# Mutating a minibinder against a bacterial stress protein

The target is a stress protein from Pseudomonadota, or possibly one domain of it.

Target sequence: MLQHYVFIKYQDHTPADHIDTFIEKMQALKDRIEEIKTLHIGRDELKEARSWDLILDMQFASIEDLRRYQVHPEHQAIMAFNDPHVADVGAIDFGQ

Starting minibinder, 82 residues: QAAFEELSGEETEEAIEAIDRLSDAMRRLAEYAARNGDRRRIRRMLRRIERMFRRLKRRFPGINFAFLRADLRRLERRYGRD

The site is mostly helical, running from target I63 to D83, with D88 and V89 on a neighboring strand. It mixes charged and polar side chains with nonpolar ones such as V71, M79 and A80.

All structures and changes in binding described here are computed, not measured. Each step mutates the parent sequence, meaning the best design so far, and is compared with it.

## Step 1

What does F4→Y do in the binder's opening loop?

Prediction: The mutation is computed to be neutral, and the parent sequence stays. Both rings rest against target Q76, A77 and A80, so the added hydroxyl appears to offer nothing new.

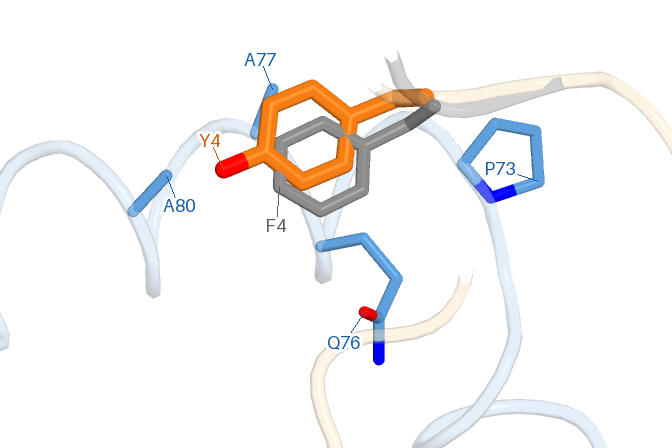
F4→Y near target P73, Q76, A77 and A80, with the old side chain gray, the new one orange and target residues blue. The close-ups each come from a single predicted structure, whose polar contacts are dashed; the text counts only contacts that most of the models share.

## Step 2

How does the binder fare with T12→S/I16→M/R74→S?

Prediction: It is predicted to bind worse, and the mutations are dropped. In the parent, helix 1 residue T12 grazes target R68 and V71, and I16 packs against target R67 and R68. In helix 3, R74 hydrogen-bonds to the backbone of target V89. The variant cannot be placed reliably on the target, so its contacts are unknown and no single mutation can be blamed.

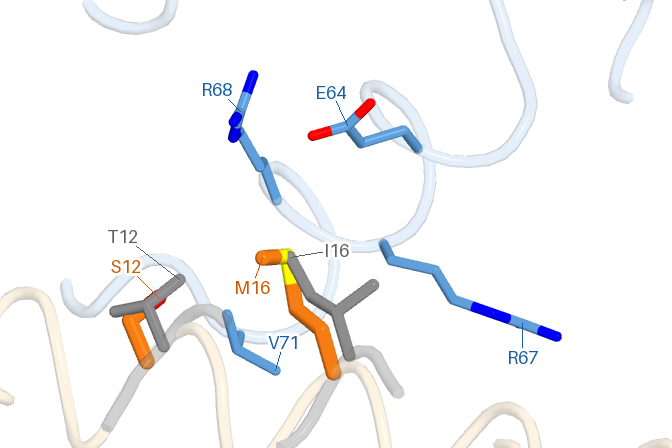
I16→M and T12→S, with target E64, R67, R68 and V71.

## Step 3

What follows from T12→S/I19→V, both in helix 1?

Prediction: This variant is less likely to bind, by the model, and is set aside. Each mutation removes a carbon, one from the lightly touching T12 and one from I19, which lies against target R67. Thinner packing could be the cause, but again the binding arrangement is uncertain. T12→S appears here and in step 2, though never alone, so its share is unknown.

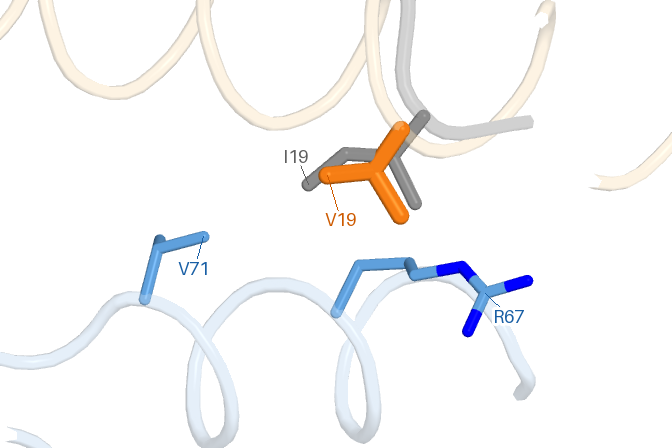
I19→V, with target R67 and V71.

## Step 4

What is the effect of I63→L/A66→S, in the loop before helix 3 and in that helix?

Prediction: The pair is predicted to be beneficial and enters the parent sequence. Binder I63 packs against target V71, while leucine, branching farther from the backbone, also reaches Q76. Binder A66 only brushes target D83, whereas serine's hydroxyl forms a hydrogen bond with it. Either gain, or both, could account for the result.

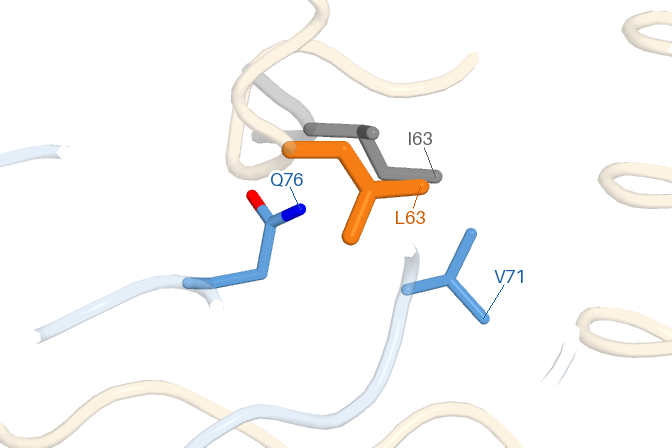
I63→L, with target V71 and Q76.

## Step 5

How does N64→L, in the same binder loop, affect the design?

Prediction: The design is predicted to bind far better, and L64 is carried forward. Asparagine makes a backbone hydrogen bond to target Q76 and a hydrogen bond to D83. Leucine keeps the first, gives up the second and settles against target M79 and A80. Covering that nonpolar patch is probably worth more than the lost bond, especially as binder S66 already offers D83 a partner.

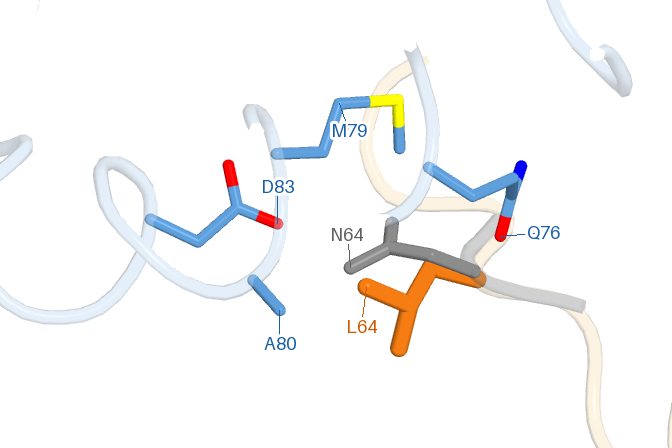
N64→L, with target Q76, M79, A80 and D83.

## Step 6

What happens when R74→E reverses a charge in helix 3?

Prediction: Computed binding is about the same, so the parent is retained. In the current parent, R74 forms a salt bridge with target D88 as well as its hydrogen bond to the V89 backbone. Glutamate holds no lasting contact with the target. The arginine's interactions seem to bring little net benefit, perhaps because water competes for them.

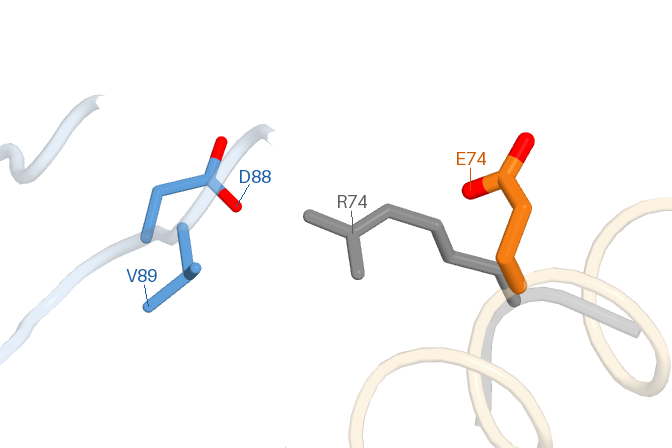
R74→E, with target D88 and V89.

## Step 7

What does T12→W do in helix 1?

Prediction: It is computed to be strongly unfavorable and is discarded. Threonine lightly touches target R68 and V71. Tryptophan packs against V71, but elsewhere binder E6 loses its contact with target P73. The bulky ring may force the neighboring parts of the binder out of position, so a new contact need not mean a better fit.

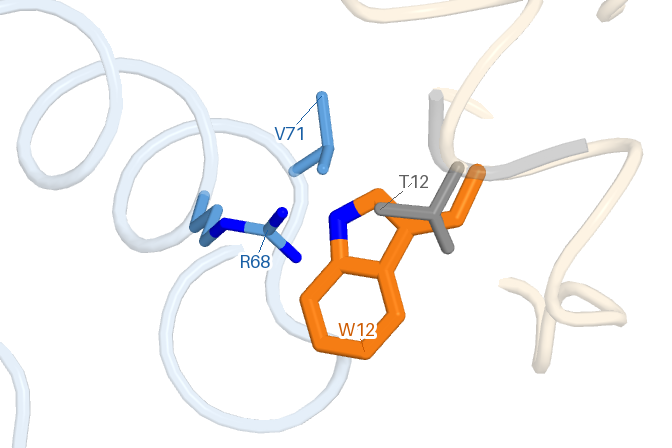
T12→W, with target R68 and V71.

## Step 8

How does the design respond to I16→E, one turn along helix 1?

Prediction: It is much less likely to bind, by the model, and I16 stays. Glutamate still lies against target R67 and R68, as isoleucine does, but it brings a negative charge close to target E64. Binder E13 also loses its salt bridge with R68, along with its own proximity to E64. Nearby arginines might seem to invite an acid, yet this position apparently suits a nonpolar group resting on their hydrocarbon stems.

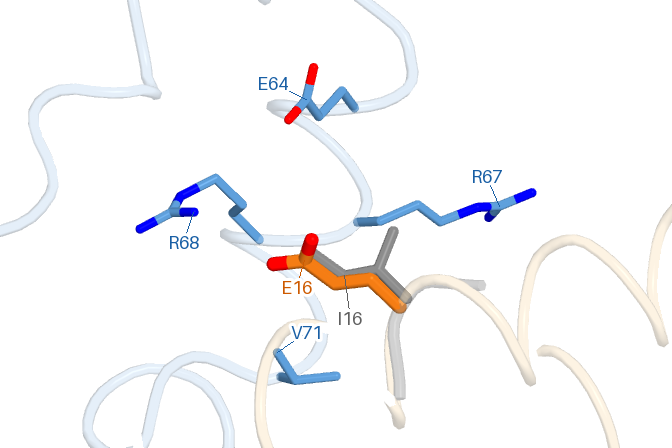
I16→E, with target E64, R67, R68 and V71.

## Step 9

What comes of F4→N in the opening loop?

Prediction: The mutation is predicted to be neutral and is not adopted. The phenyl ring's packing against target Q76, A77 and A80 disappears, and the small, polar asparagine finds no stable replacement. Together with F4→Y, this suggests that the loop's contact here contributes little.

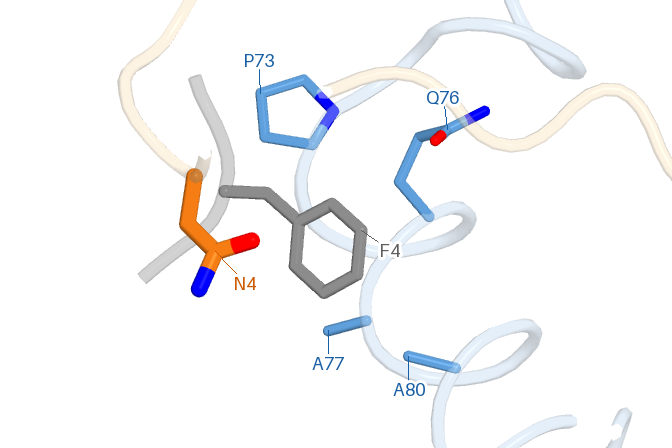
F4→N, with target P73, Q76, A77 and A80.

## Step 10

How does F67→L in helix 3 compare with the parent?

Prediction: It is predicted to be deleterious, so F67 remains. Phenylalanine packs against target Q70, while leucine contacts target V89 instead. Both are hydrophobic, which suggests that the ring's reach and flat face matter at this spot.

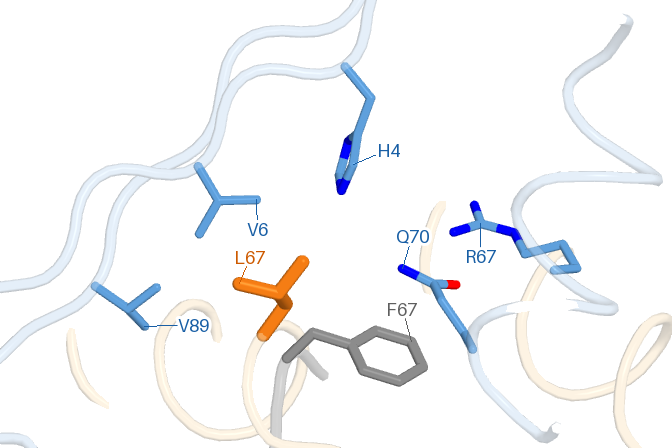
F67→L, with target H4, V6, R67, Q70 and V89.

## Step 11

What is the result of E6→A in the opening loop?

Prediction: The model finds essentially no change in binding, and the parent stands. Glutamate lies against target P73, which the shorter alanine only skims. That contact looks dispensable, so its loss in step 7 is probably a sign of the disturbance rather than the main cause of the penalty.

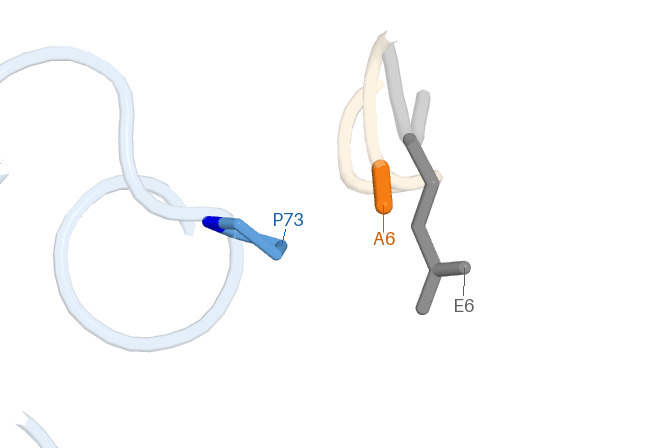
E6→A, with target P73.

## Step 12

What does R74→T do in helix 3?

Prediction: The variant is predicted to bind better and becomes the parent sequence. Threonine gives up the salt bridge to target D88 and the hydrogen bond to the V89 backbone, and has no persistent target contact of its own. The contacts do not explain the gain. Glutamate loses the same interactions with a neutral result, so removing arginine is not enough in itself.

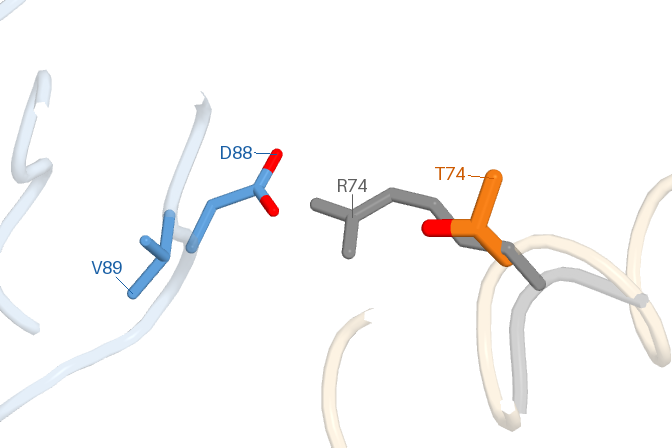
R74→T, with target D88 and V89.

## Step 13

How do the loop mutations S8→T/D82→Q fare together?

Prediction: They are computed to be neutral and are left out. Neither binder position keeps in contact with the target, before or after. An extra methyl group and one less negative charge apparently matter little away from the interface.

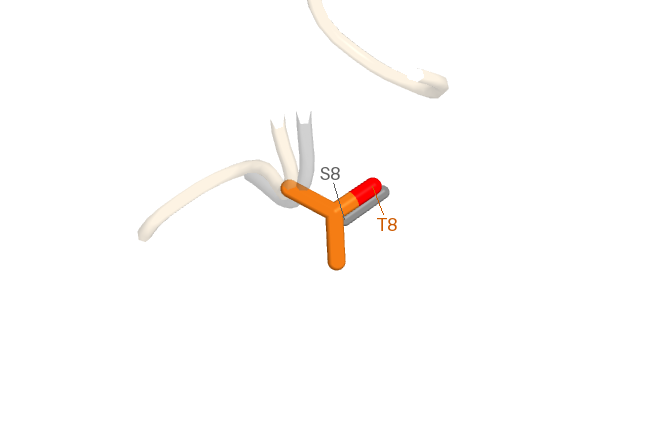
S8→T, with no target residue near enough to be drawn.

## Step 14

What is the effect of D20→V in helix 1?

Prediction: The binder is predicted to bind worse, and D20 is kept. Aspartate forms a salt bridge with target R67, whereas valine makes only glancing contact with it. The likely cost is the lost charge pairing, which valine does not replace with close packing.

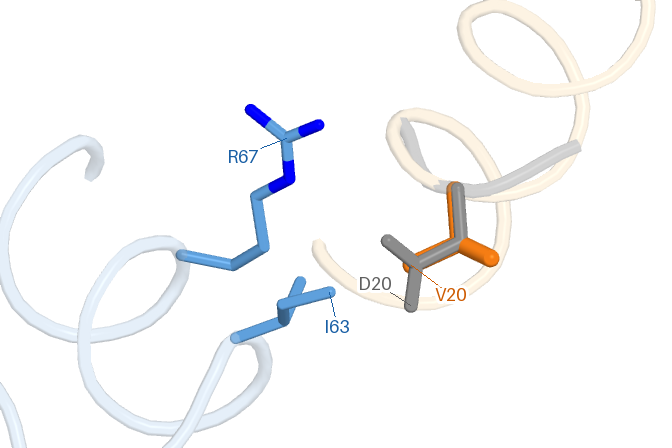
D20→V, with target I63 and R67.

## Step 15

What happens with E5→R/K57→V, in the opening loop and helix 2?

Prediction: Modelled binding is about unchanged, and the parent continues. One charge is reversed and another removed, but neither the old nor the new side chains engage the target consistently, which fits the neutral result.

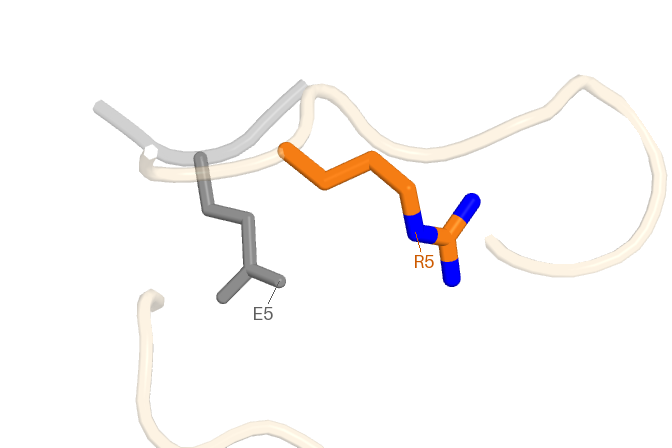
E5→R, with the old binder laid onto the new pose and no target residue close enough to show.

## Step 16

How does the design fare with E6→A/A15→V/I49→V?

Prediction: The combination is computed to be favorable and is carried forward. In helix 1, A15 has no steady target contact, but the larger valine packs against target V71, and binder T12 now packs against target R68. In this parent E6 no longer holds on to the target, and A6 just grazes P73. Position 49, in helix 2, makes no lasting target contact either way. Since E6→A alone is neutral in an earlier parent, A15→V is a plausible source of the gain, though no variant isolates it.

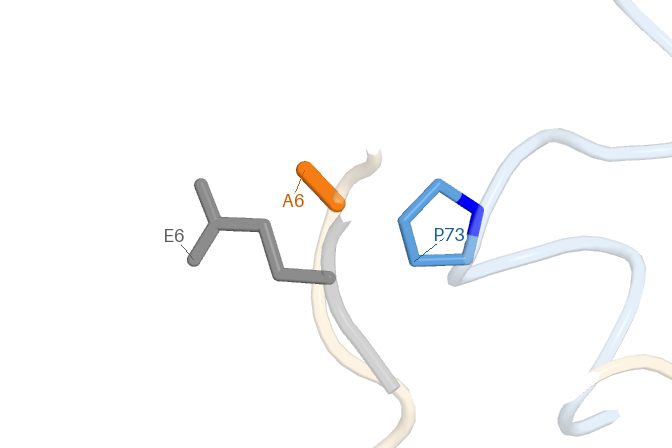
E6→A, with target P73.

## The resulting design

The best design comes from step 16 and carries E6→A/A15→V/I49→V/I63→L/N64→L/A66→S/R74→T. It is predicted to bind far better than the starting binder, and its interface is modelled with confidence.

Its sequence: QAAFEALSGEETEEVIEAIDRLSDAMRRLAEYAARNGDRRRIRRMLRRVERMFRRLKRRFPGLLFSFLRADLRTLERRYGRD

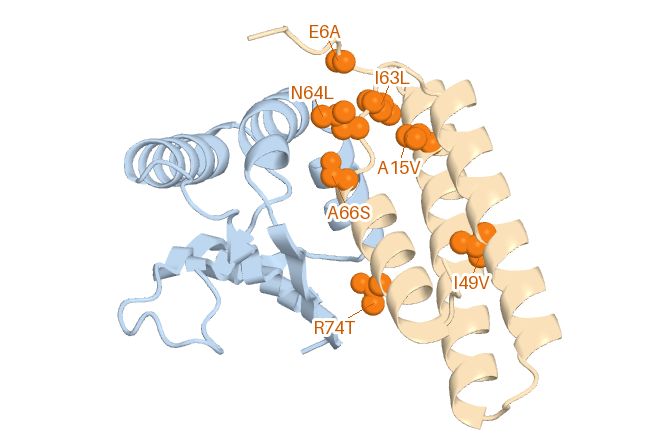
The whole final complex, with the target pale blue, the binder pale orange and side chains that differ from the start as orange spheres.

## What does this target want from a binder?

The predictions favor nonpolar cover on the target's helical face. The clearest case is leucine at binder position 64, over target M79 and A80, with its backbone bonded to Q76. Binder L63 and V15 pack against target V71, and S66 hydrogen-bonds to target D83, although each arrives in a group of mutations. At binder position 67, phenylalanine against target Q70 is preferred to leucine.

Around target R67 and R68, the model favors both packing and charge pairing, each in its place. Binder I16 lies against both arginines and I19 against R67, while D20 pairs with R67 and E13 with R68. The modest-sized T12 also rests on R68.

The predictions argue against an acid at binder position 16, near target E64, against tryptophan's bulk at 12, and against trading the acid at 20 for valine. Binder positions 4 and 6 tolerate the substitutions tried. At 74, threonine is favored despite arginine's extra contacts, and in the final model it is binder R77 that pairs with target D88.